The target was the fibronectin type-III domain of human collagen alpha-1(VII) chain: PSIELRVVDTSIDSVTLAWTPVSRASSYILSWRPLRGPGQEVPGSPQTLPGISSSQRVTGLEPGVSYIFSLTPVLDGVRGPEASVTQTPVCPRG

The starting antibody Fv, numbered sequentially along each chain, was: VH: EVQLQQSGAELVKPGASVKLSCTSSGFPFTFSLIQWVKQRPEEGLEWIGRIYLNDGDIKYDPKFQGKATITVDTSSNTAYLQLNSLTSEDTALYYCTRGDAEYGRLKNYWGQGTLVTVSA VL: DIQMTQSPASLSASVGETVTITCRASGNILGSLSWFQQKQGKSPQLLVYSASNLADGVPSRFSGSGSGTQYSLKINSLQPEDFGTYYCQHLWDTPFTFGGGTKLEIK

Modelled complex:
């Protein structure tokens, strides 16, 4: 079974994600990348979050660019199935 | 049931290299963590390194950088540990261990260990 | 790199006693800690993961606890099959180091 990952807030350059915590997880790996099309990628640094985490605000995003956000629960170094969601930060105008 | 079968004991000379294998039965080769662990006689467990099978990411303890090389052959469900430039300090029992996260639970498996003896 | 200090290094106890083994990490490992049991001549076996979750098939007399940098394994009502060596391992940041081990011997 996968995590239920949701977008709960956005701004011009940020997205806030939330999820139901996995009780046996010791940590989570959150990563994101822009969806610009084939061969166009800007690698993001993954972020490790504590196992008690249930939300995270991701900042520094390019306004108007769609991103895929991926969250992977970790049980003592062992990665479980990832969940993902796509979101564009709110842009006042295109 | 997952079982890890390791290759047989090795008797090798100083300066040589050896390649140890760890074959997994019942293997869904997507999200497993494979770790290699050293145990010298009458001593504790020493972490060598690990590979994540989903993306092939490998990390080593700095003490084993250059000494150990971890590889995987997905077609045969086999992980390998190569040890180079062997010295008497490399005489030890070497374990592979596998972790899977299924339905929010951790499953952990260990091979039987491979004894490497480095003797002049 | 995070180092694990495990204590005591050895422990003598009688069947039926309760014992506690501790591991201290040199930095916060956020509950990413496993406990293993290794009997003489055998491979290690997982007892506890994520600090407090029992692995499948592990008797309920084993329990793990802790957070941050300090973790414990408690064994209630020791049985003859519980004697052996116990190790903690953190799995937060690489290297995933082990504690030095605790040899549990029959008194």
């Amino acid at each position: 079974p996968s995590i239920e990952l949701r977008v709960v807030d956005t701004s011009i350059d940020s997205v806030t994600l939330a999820w139901t915590p996995v009780s046996r997880a010791s940590s989570y790996i959150l990563s994101w990348r822009p969806l610009r099309g084939p061969g166009q990628e800007v690698p993001g640094s993954p972020q490790t979050l504590p196992g008690i985490s249930s939300s995270q605000r991701v900042t520094g995003l390019e306004p108007g660019v769609s991103y895929i956000f991926s969250l992977t629960p970790v049980l003592d170094g062992v990665r479980g199935p990832e969940a993902s969601v796509t979101q564009t930060p709110v842009c006042p105008r295109g | 049931e997952v079982q890890l079968q390791q290759s047989g004991a090795e008797l090798v000379k100083p300066g040589a290299s050896v390649k140890l294998s760890c074959t997994s039965s019942g293997f869904p080769f997507t999200f497993s963590l494979i770790q290699w662990v050293k145990q010298r006689p009458e001593e504790g467990l020493e972490w060598i390194g690990r590979i994540y099978l989903n993306d092939g990411d490998i990390k080593y303890d700095p003490k084993f950088q250059g000494k150990a090389t971890i590889t995987v052959d997905t077609s045969s469900n086999t992980a390998y540990l190569q040890l180079n430039s062997l010295t008497s300090e490399d005489t030890a029992l070497y374990y592979c261990t596998r972790g899977d996260a299924e339905y929010g639970r951790l499953k952990n498996y260990w091979g039987q260990g491979t004894l490497v003896t480095v003797s002049a | 790199d995070i180092q694990m200090t495990q204590s005591p290094a050895s422990l003598s106890a009688s069947v039926g006693e309760t014992v506690t083994i501790t591991c201290r990490a040199s930095g916060n490992i956020l509950g990413s800690l496993s406990w293993f049991q290794q009997k003489q001549g055998k491979s290690p076996q997982l007892l506890v993961y994520s600090a407090s979750n029992l692995a499948d098939g592990v008797p309920s007399r084993f329990s793990g606890s802790g957070s941050g940098t300090q973790y414990s394994l408690k064994i209630n009502s020791l049985q003859p099959e519980d004697f052996g060596t116990y190790y903690c391992q953190h799995l937060w940041d690489t290297p995933f180091t082990f504690g030095g081990g605790t040899k549990l011997e029959i008194k």

All structures and effects below came from computational prediction, and none was confirmed by experiment.

## Step 1: heavy F31N + light L33F + light L91F

Heavy F31N + light L33F + light L91F was expected to improve binding, and became the running best. In CDR-L3, light Phe91 lay against target Asp76 and Gly77 as leucine had, perhaps covering them better with its flat ring. Light Phe33 kept a backbone hydrogen bond to Asp76, and heavy position 31 stayed peripheral. Light Ser34 lost its backbone bond to Asp76, and light Trp92 left target Ser27. No single substitution could be credited.

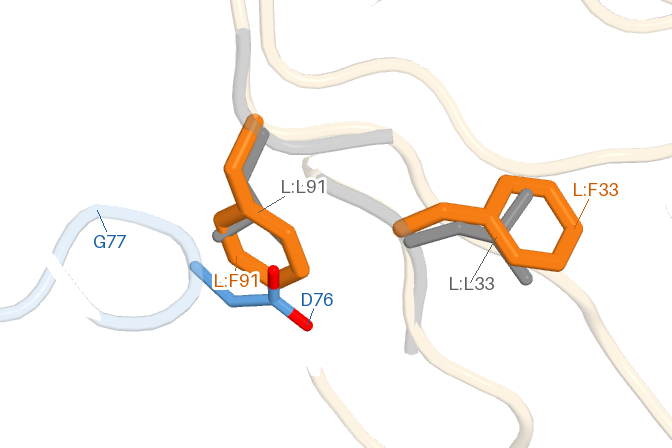
Light L91F and L33F near target Asp76 and Gly77, with old side chains in gray, new ones in orange and target residues in blue. The close-ups each come from a single predicted structure, whose polar contacts are dashed; only those that persist from model to model count as bonds in the text.

## Step 2: heavy D55L

When heavy D55L was introduced, predicted binding declined sharply. Heavy Asp55 in CDR-H2 had formed a salt bridge with target Arg79, and the variant could not be placed reliably on the target. Leucine is similar in size but uncharged, so the lost charge pairing was the likely cause.

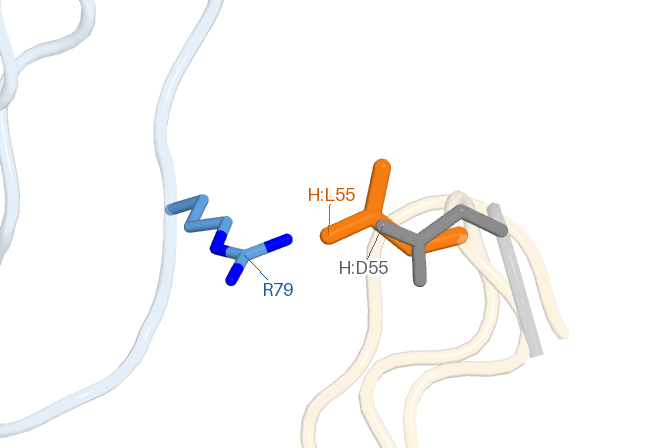
Heavy D55L near target Arg79, with the variant laid onto the earlier pose.

## Step 3: light S32M + light S50N

With light S32M + light S50N in place, the binder was predicted to fall far short of the running best. Light Ser32 had hydrogen-bonded to target Ser26. Light Ser50 had rested against Ser26 while bonding to Asp76 and the backbone of Arg24. No dependable binding mode emerged, possibly because larger side chains crowded this polar cluster.

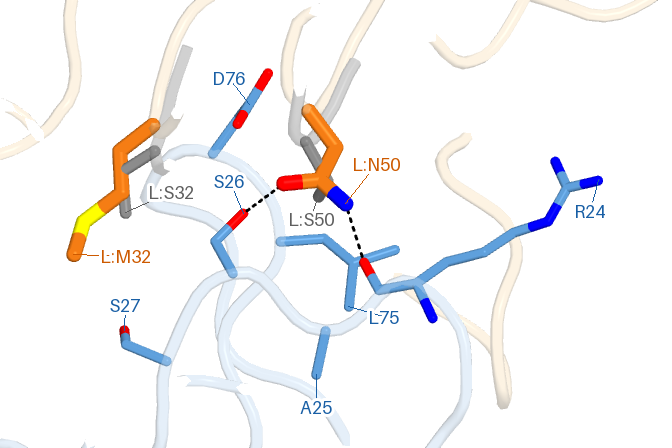
Light S50N and S32M near target Arg24, Ser26 and Asp76.

## Step 4: heavy G99M + heavy R105T

Heavy G99M + heavy R105T was expected to weaken binding greatly, and left the binder's placement uncertain. In CDR-H3, heavy Gly99 had grazed target Val78, and heavy Arg105 had sat near the like-charged target Arg24. Threonine should have relieved any repulsion, so either methionine did not fit or the arginine had a less obvious use.

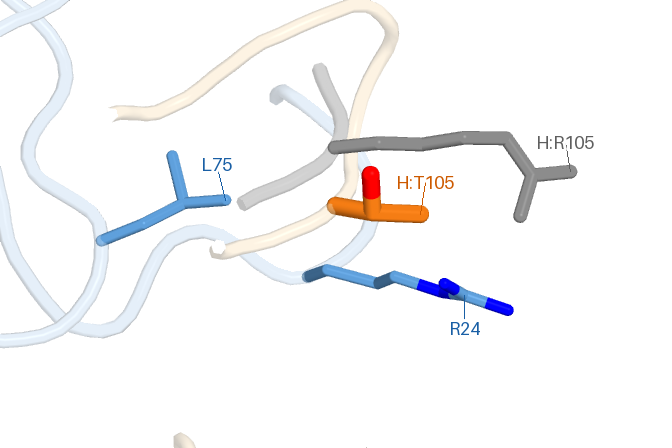
Heavy R105T near target Arg24 and Leu75.

## Step 5: heavy G99S

When heavy G99S was introduced alone, modelled binding fell steeply. Serine brushed target Val78 just as glycine had, so the contacts did not explain the drop. Together with step 4, this suggested that the loop needed glycine's backbone freedom or had no room for a side chain here.

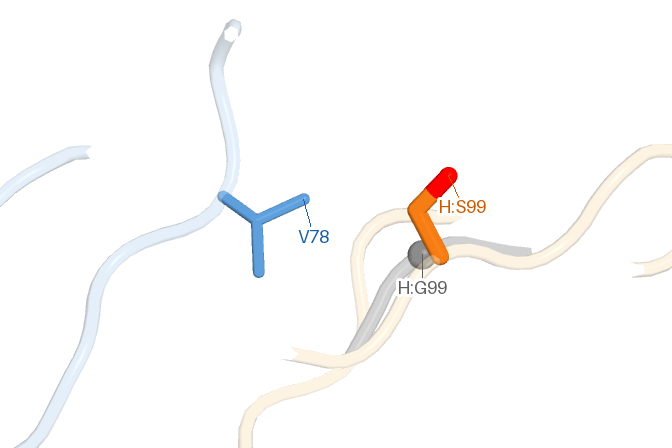
Heavy G99S beside target Val78.

## Step 6: light S50I

With light S50I in place, predicted binding was far below that of the running best, and no convincing complex formed. Isoleucine is branched and lacks the hydroxyl that could bond to the backbone of target Arg24. Since the asparagine variant had also fared badly, small size probably mattered at this CDR-L2 position as well as polarity.

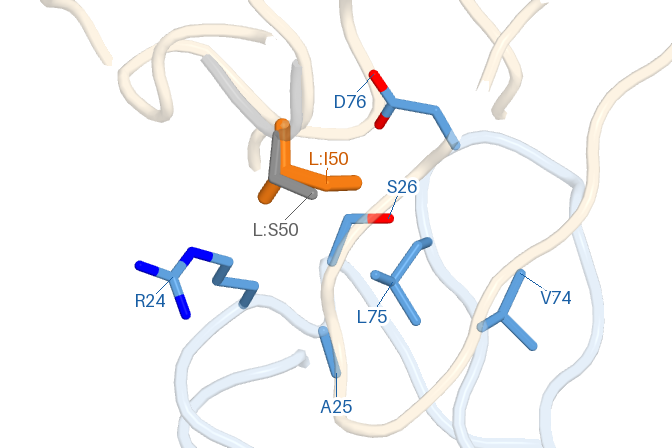
Light S50I near target Arg24, Ser26 and Asp76, with the variant laid onto the earlier pose.

## Step 7: light F33H

Light F33H was expected to leave binding about as it was, and light Phe33 was retained. Histidine made the same hydrogen bond to target Asp76 that phenylalanine and leucine had made. That bond came from the binder's backbone, which probably explained the tolerance at this CDR-L1 position.

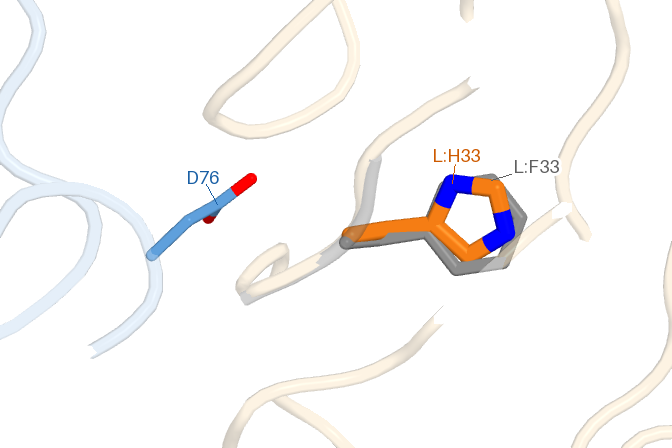
Light F33H beside target Asp76.

## Step 8: light W92D

When light W92D was introduced, predicted binding held steady, and the substitution was not kept. Light Trp92 in CDR-L3 had only skimmed target Thr48, and aspartate made no lasting contact. The large ring apparently contributed little at this edge of the interface.

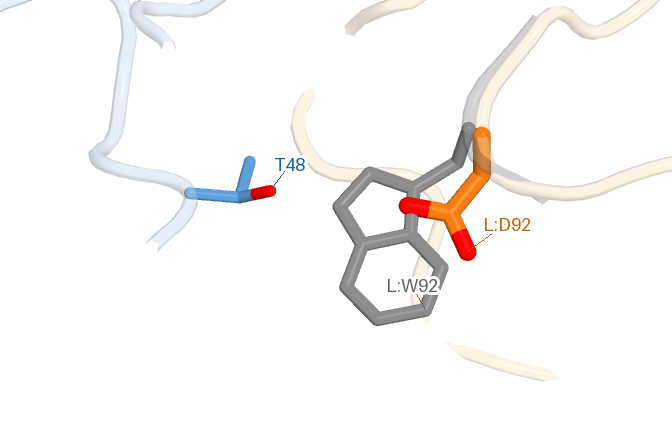
Light W92D near target Thr48.

## Step 9: heavy Y52K

With heavy Y52K in place, the binder was predicted to underperform the running best by a wide margin. Heavy Tyr52 in CDR-H2 had hydrogen-bonded to the backbone of target Gly77 and lain against Gly77 and Arg79. The variant found no reliable placement, plausibly because lysine removed the ring and brought a positive charge toward Arg79.

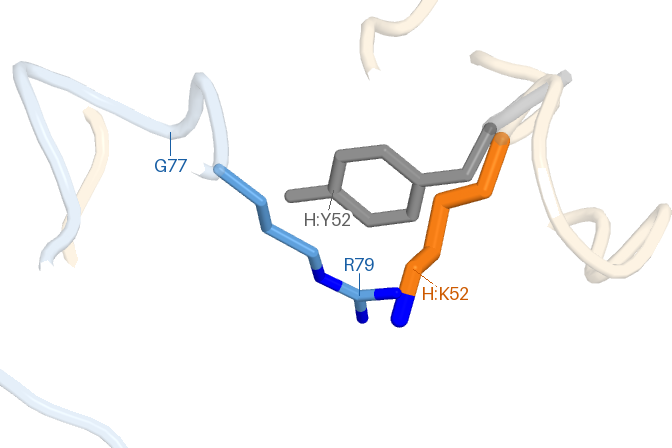
Heavy Y52K near target Gly77 and Arg79, with the variant laid onto the earlier pose.

## Step 10: heavy N108F + light N53W

Heavy N108F + light N53W was expected to strengthen binding, and both were carried forward. Light Asn53 in CDR-L2 had rested on target Arg24, whereas tryptophan covered both Ser23 and Arg24 and hydrogen-bonded to the Ser23 backbone. Heavy position 108 had no persistent target contact before or after. Elsewhere, heavy Asn54 gained a hydrogen bond to target Arg79, and heavy Leu33 left Gly77. The broad indole ring was the likelier contributor, although it was not tested alone.

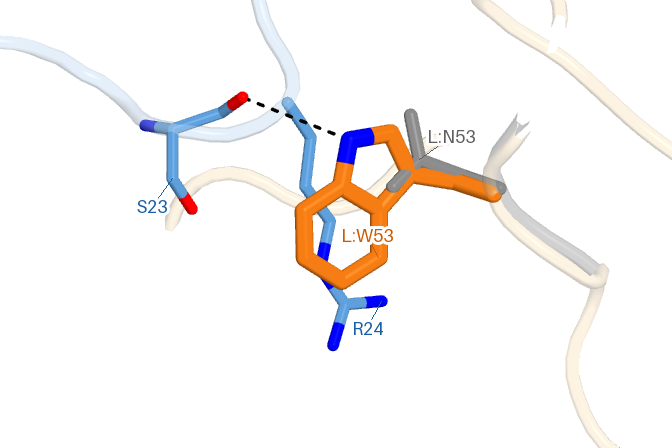
Light N53W beside target Ser23 and Arg24.

## Step 11: heavy Y52N + heavy A101G + light W53N

When heavy Y52N + heavy A101G + light W53N was introduced, computed binding dropped heavily and the binding mode became uncertain. All three side chains shrank. Heavy Tyr52 had covered target Gly77 and Arg79, heavy Ala101 had nestled against Leu75 and Val78, and light Trp53 had covered Ser23 and Arg24. Lost packing was a plausible cause, but the blame could not be divided.

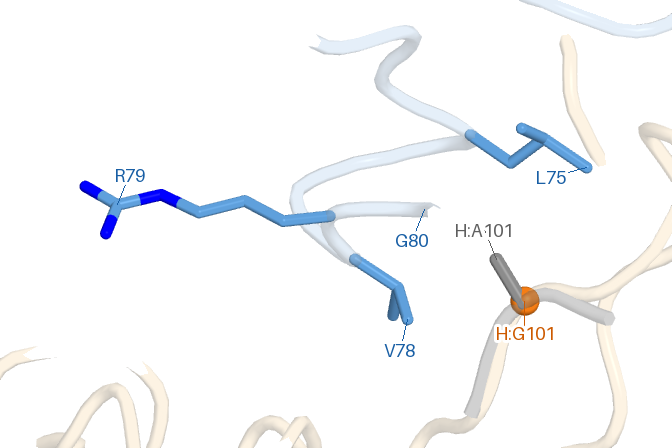
Heavy A101G near target Leu75 and Val78, with the variant laid onto the earlier pose.

## Step 12: heavy Y103R + light Y49W

With heavy Y103R + light Y49W in place, predicted binding was weaker than in the running best. Heavy Tyr103 had leaned on target Pro1, which arginine hardly reached. At light framework position 49, tryptophan kept the packing against target Arg24 and Leu75 but lost tyrosine's hydrogen bond to Arg24. Heavy Arg105 also stopped packing against Arg24, and light Trp53 against Ser23. Either substitution could have been responsible.

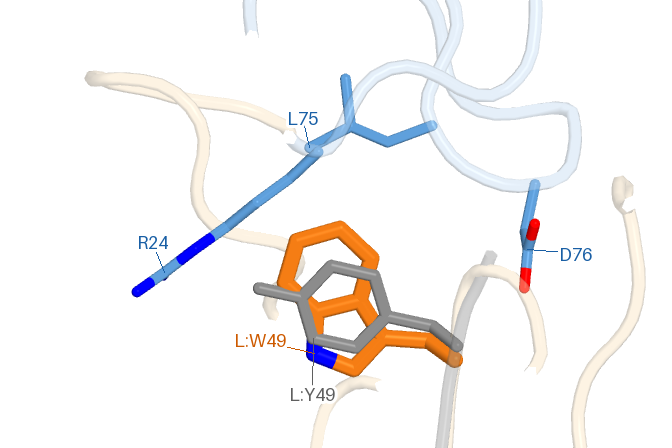
Light Y49W near target Arg24, Leu75 and Asp76.

## Step 13: heavy N31S + light F91Y

Heavy N31S + light F91Y was expected to weaken binding severely, and the binder adopted a different pose. Light Phe91 had lain against target Asp76 and Gly77, while Tyr91 instead made a backbone hydrogen bond to Ser26. Heavy position 31 traded a faint contact with target Arg79 for one with Ile52. The added hydroxyl may not have fitted the original site, though its effect was not isolated.

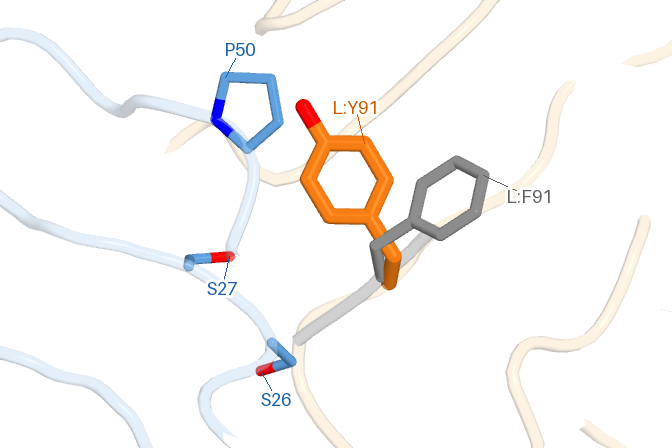
Light F91Y near target Ser26, Ser27 and Pro50, with the old binder laid onto the new pose.

## Step 14: heavy G104L

When heavy G104L was introduced, predicted binding improved, and this design became the running best. Heavy Gly104 in CDR-H3 had made only glancing contact with target Val22, Arg24 and Leu75. Leucine settled against Pro1, Val22, Pro73 and Pro81, apparently filling a hydrophobic patch that glycine had left uncovered. Unlike heavy Gly99, this glycine seemed to have useful space beside it.

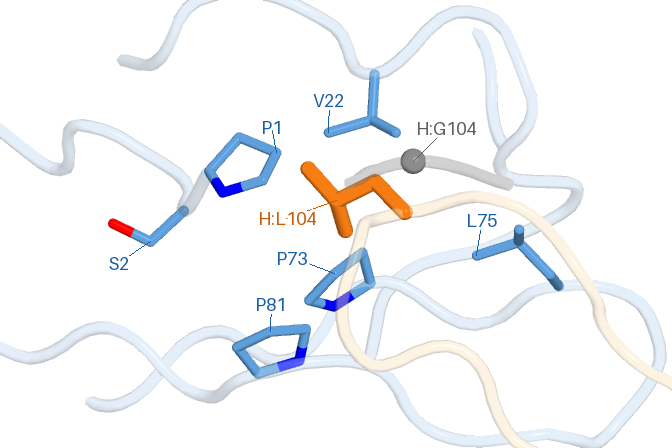
Heavy G104L among target Pro1, Val22, Pro73 and Pro81.

## Step 15: heavy A101Q + light Y49Q + light S50I

With heavy A101Q + light Y49Q + light S50I in place, the binder was predicted to trail the running best badly, and had no trustworthy placement. Glutamine put a longer, polar side chain where heavy Ala101 had met target Leu75 and Val78, and replaced light Tyr49, which had bonded to and rested on Arg24. Light S50I had been very damaging alone, so little could be concluded about either glutamine.

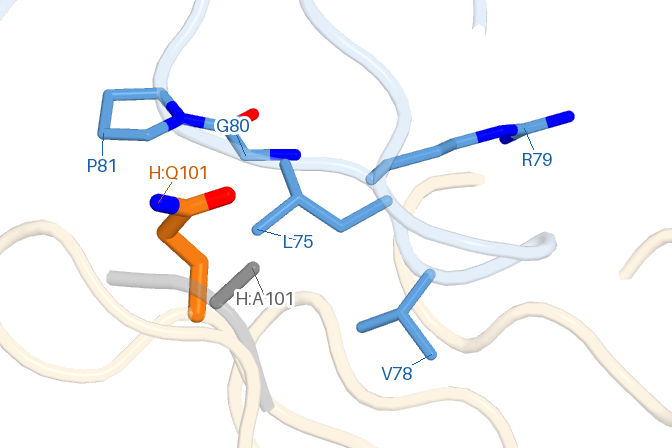
Heavy A101Q near target Leu75 and Val78, with the variant laid onto the earlier pose.

## Step 16: heavy Y103P

Heavy Y103P was expected to weaken binding. Proline still lay against target Pro1, so the contacts gave no clear explanation. Tyrosine may have offered a better stacking surface, which would also fit the arginine result in step 12, or proline may have strained CDR-H3.

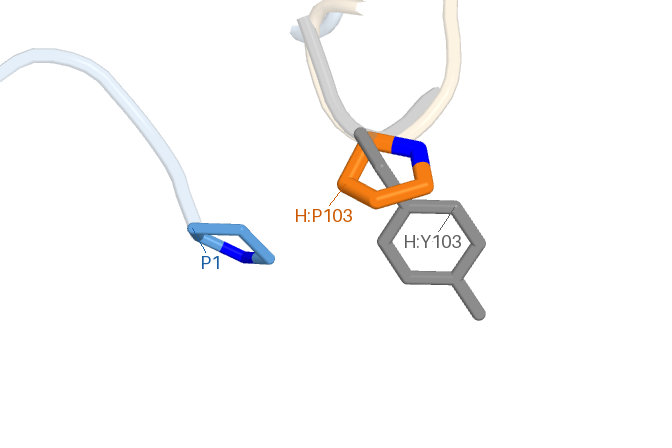
Heavy Y103P beside target Pro1.

## Step 17: heavy D55F

When heavy D55F was introduced, modelled binding declined sharply and the binder shifted to another pose. The salt bridge to target Arg79 disappeared, and phenylalanine lay against Val22 and Ser23 instead. As with leucine, a hydrophobic side chain seemed unable to replace the charge pair.

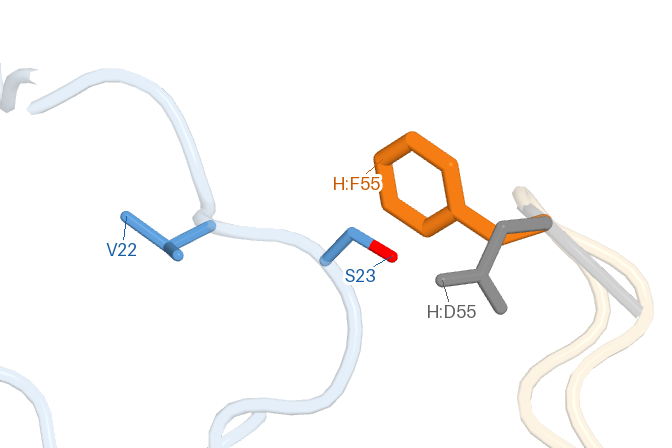
Heavy D55F near target Val22 and Ser23, with the old binder laid onto the new pose.

## The resulting design

The best design overall came from step 14 and carried heavy F31N + G104L + N108F and light L33F + N53W + L91F. It was predicted to bind far better than the starting design, with moderate confidence in the modelled interface.

Its sequence was: VH: EVQLQQSGAELVKPGASVKLSCTSSGFPFTNSLIQWVKQRPEEGLEWIGRIYLNDGDIKYDPKFQGKATITVDTSSNTAYLQLNSLTSEDTALYYCTRGDAEYLRLKFYWGQGTLVTVSA VL: DIQMTQSPASLSASVGETVTITCRASGNILGSFSWFQQKQGKSPQLLVYSASWLADGVPSRFSGSGSGTQYSLKINSLQPEDFGTYYCQHFWDTPFTFGGGTKLEIK

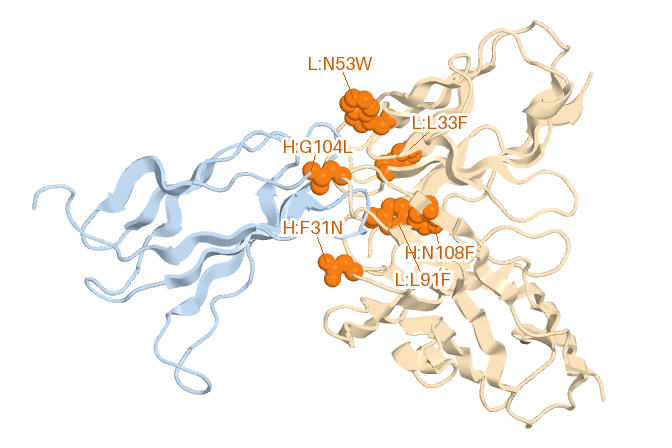
The whole final complex, with the target in pale blue, the binder in pale orange and side chains that differ from the start as orange spheres.

## What the predictions favored

The predictions favored a binder that gripped the target loop from Leu75 to Arg79. Target Arg79 called for an acidic partner at heavy 55, with tyrosine at heavy 52 covering it and Gly77. Heavy Ala101 and Leu106 gave Leu75 and Val78 nonpolar neighbors. Target Asp76 took hydrogen bonds from light 33, 34 and 50, with light Phe91 alongside.

Around target Ser23 and Arg24, the favored designs had a small serine at light 50, flanked by light Tyr49 and Trp53, although those rings were only changed in combinations. The clearest single gain was hydrophobic bulk at heavy 104, against target Pro1, Val22, Pro73 and Pro81, and tyrosine was preferred at heavy 103.

Light 33 and 92 tolerated the alternatives tried. The predictions argued against hydrophobic residues at heavy 55, lysine at heavy 52, larger side chains at light 50, replacing heavy Gly99 and, less certainly, tyrosine at light 91.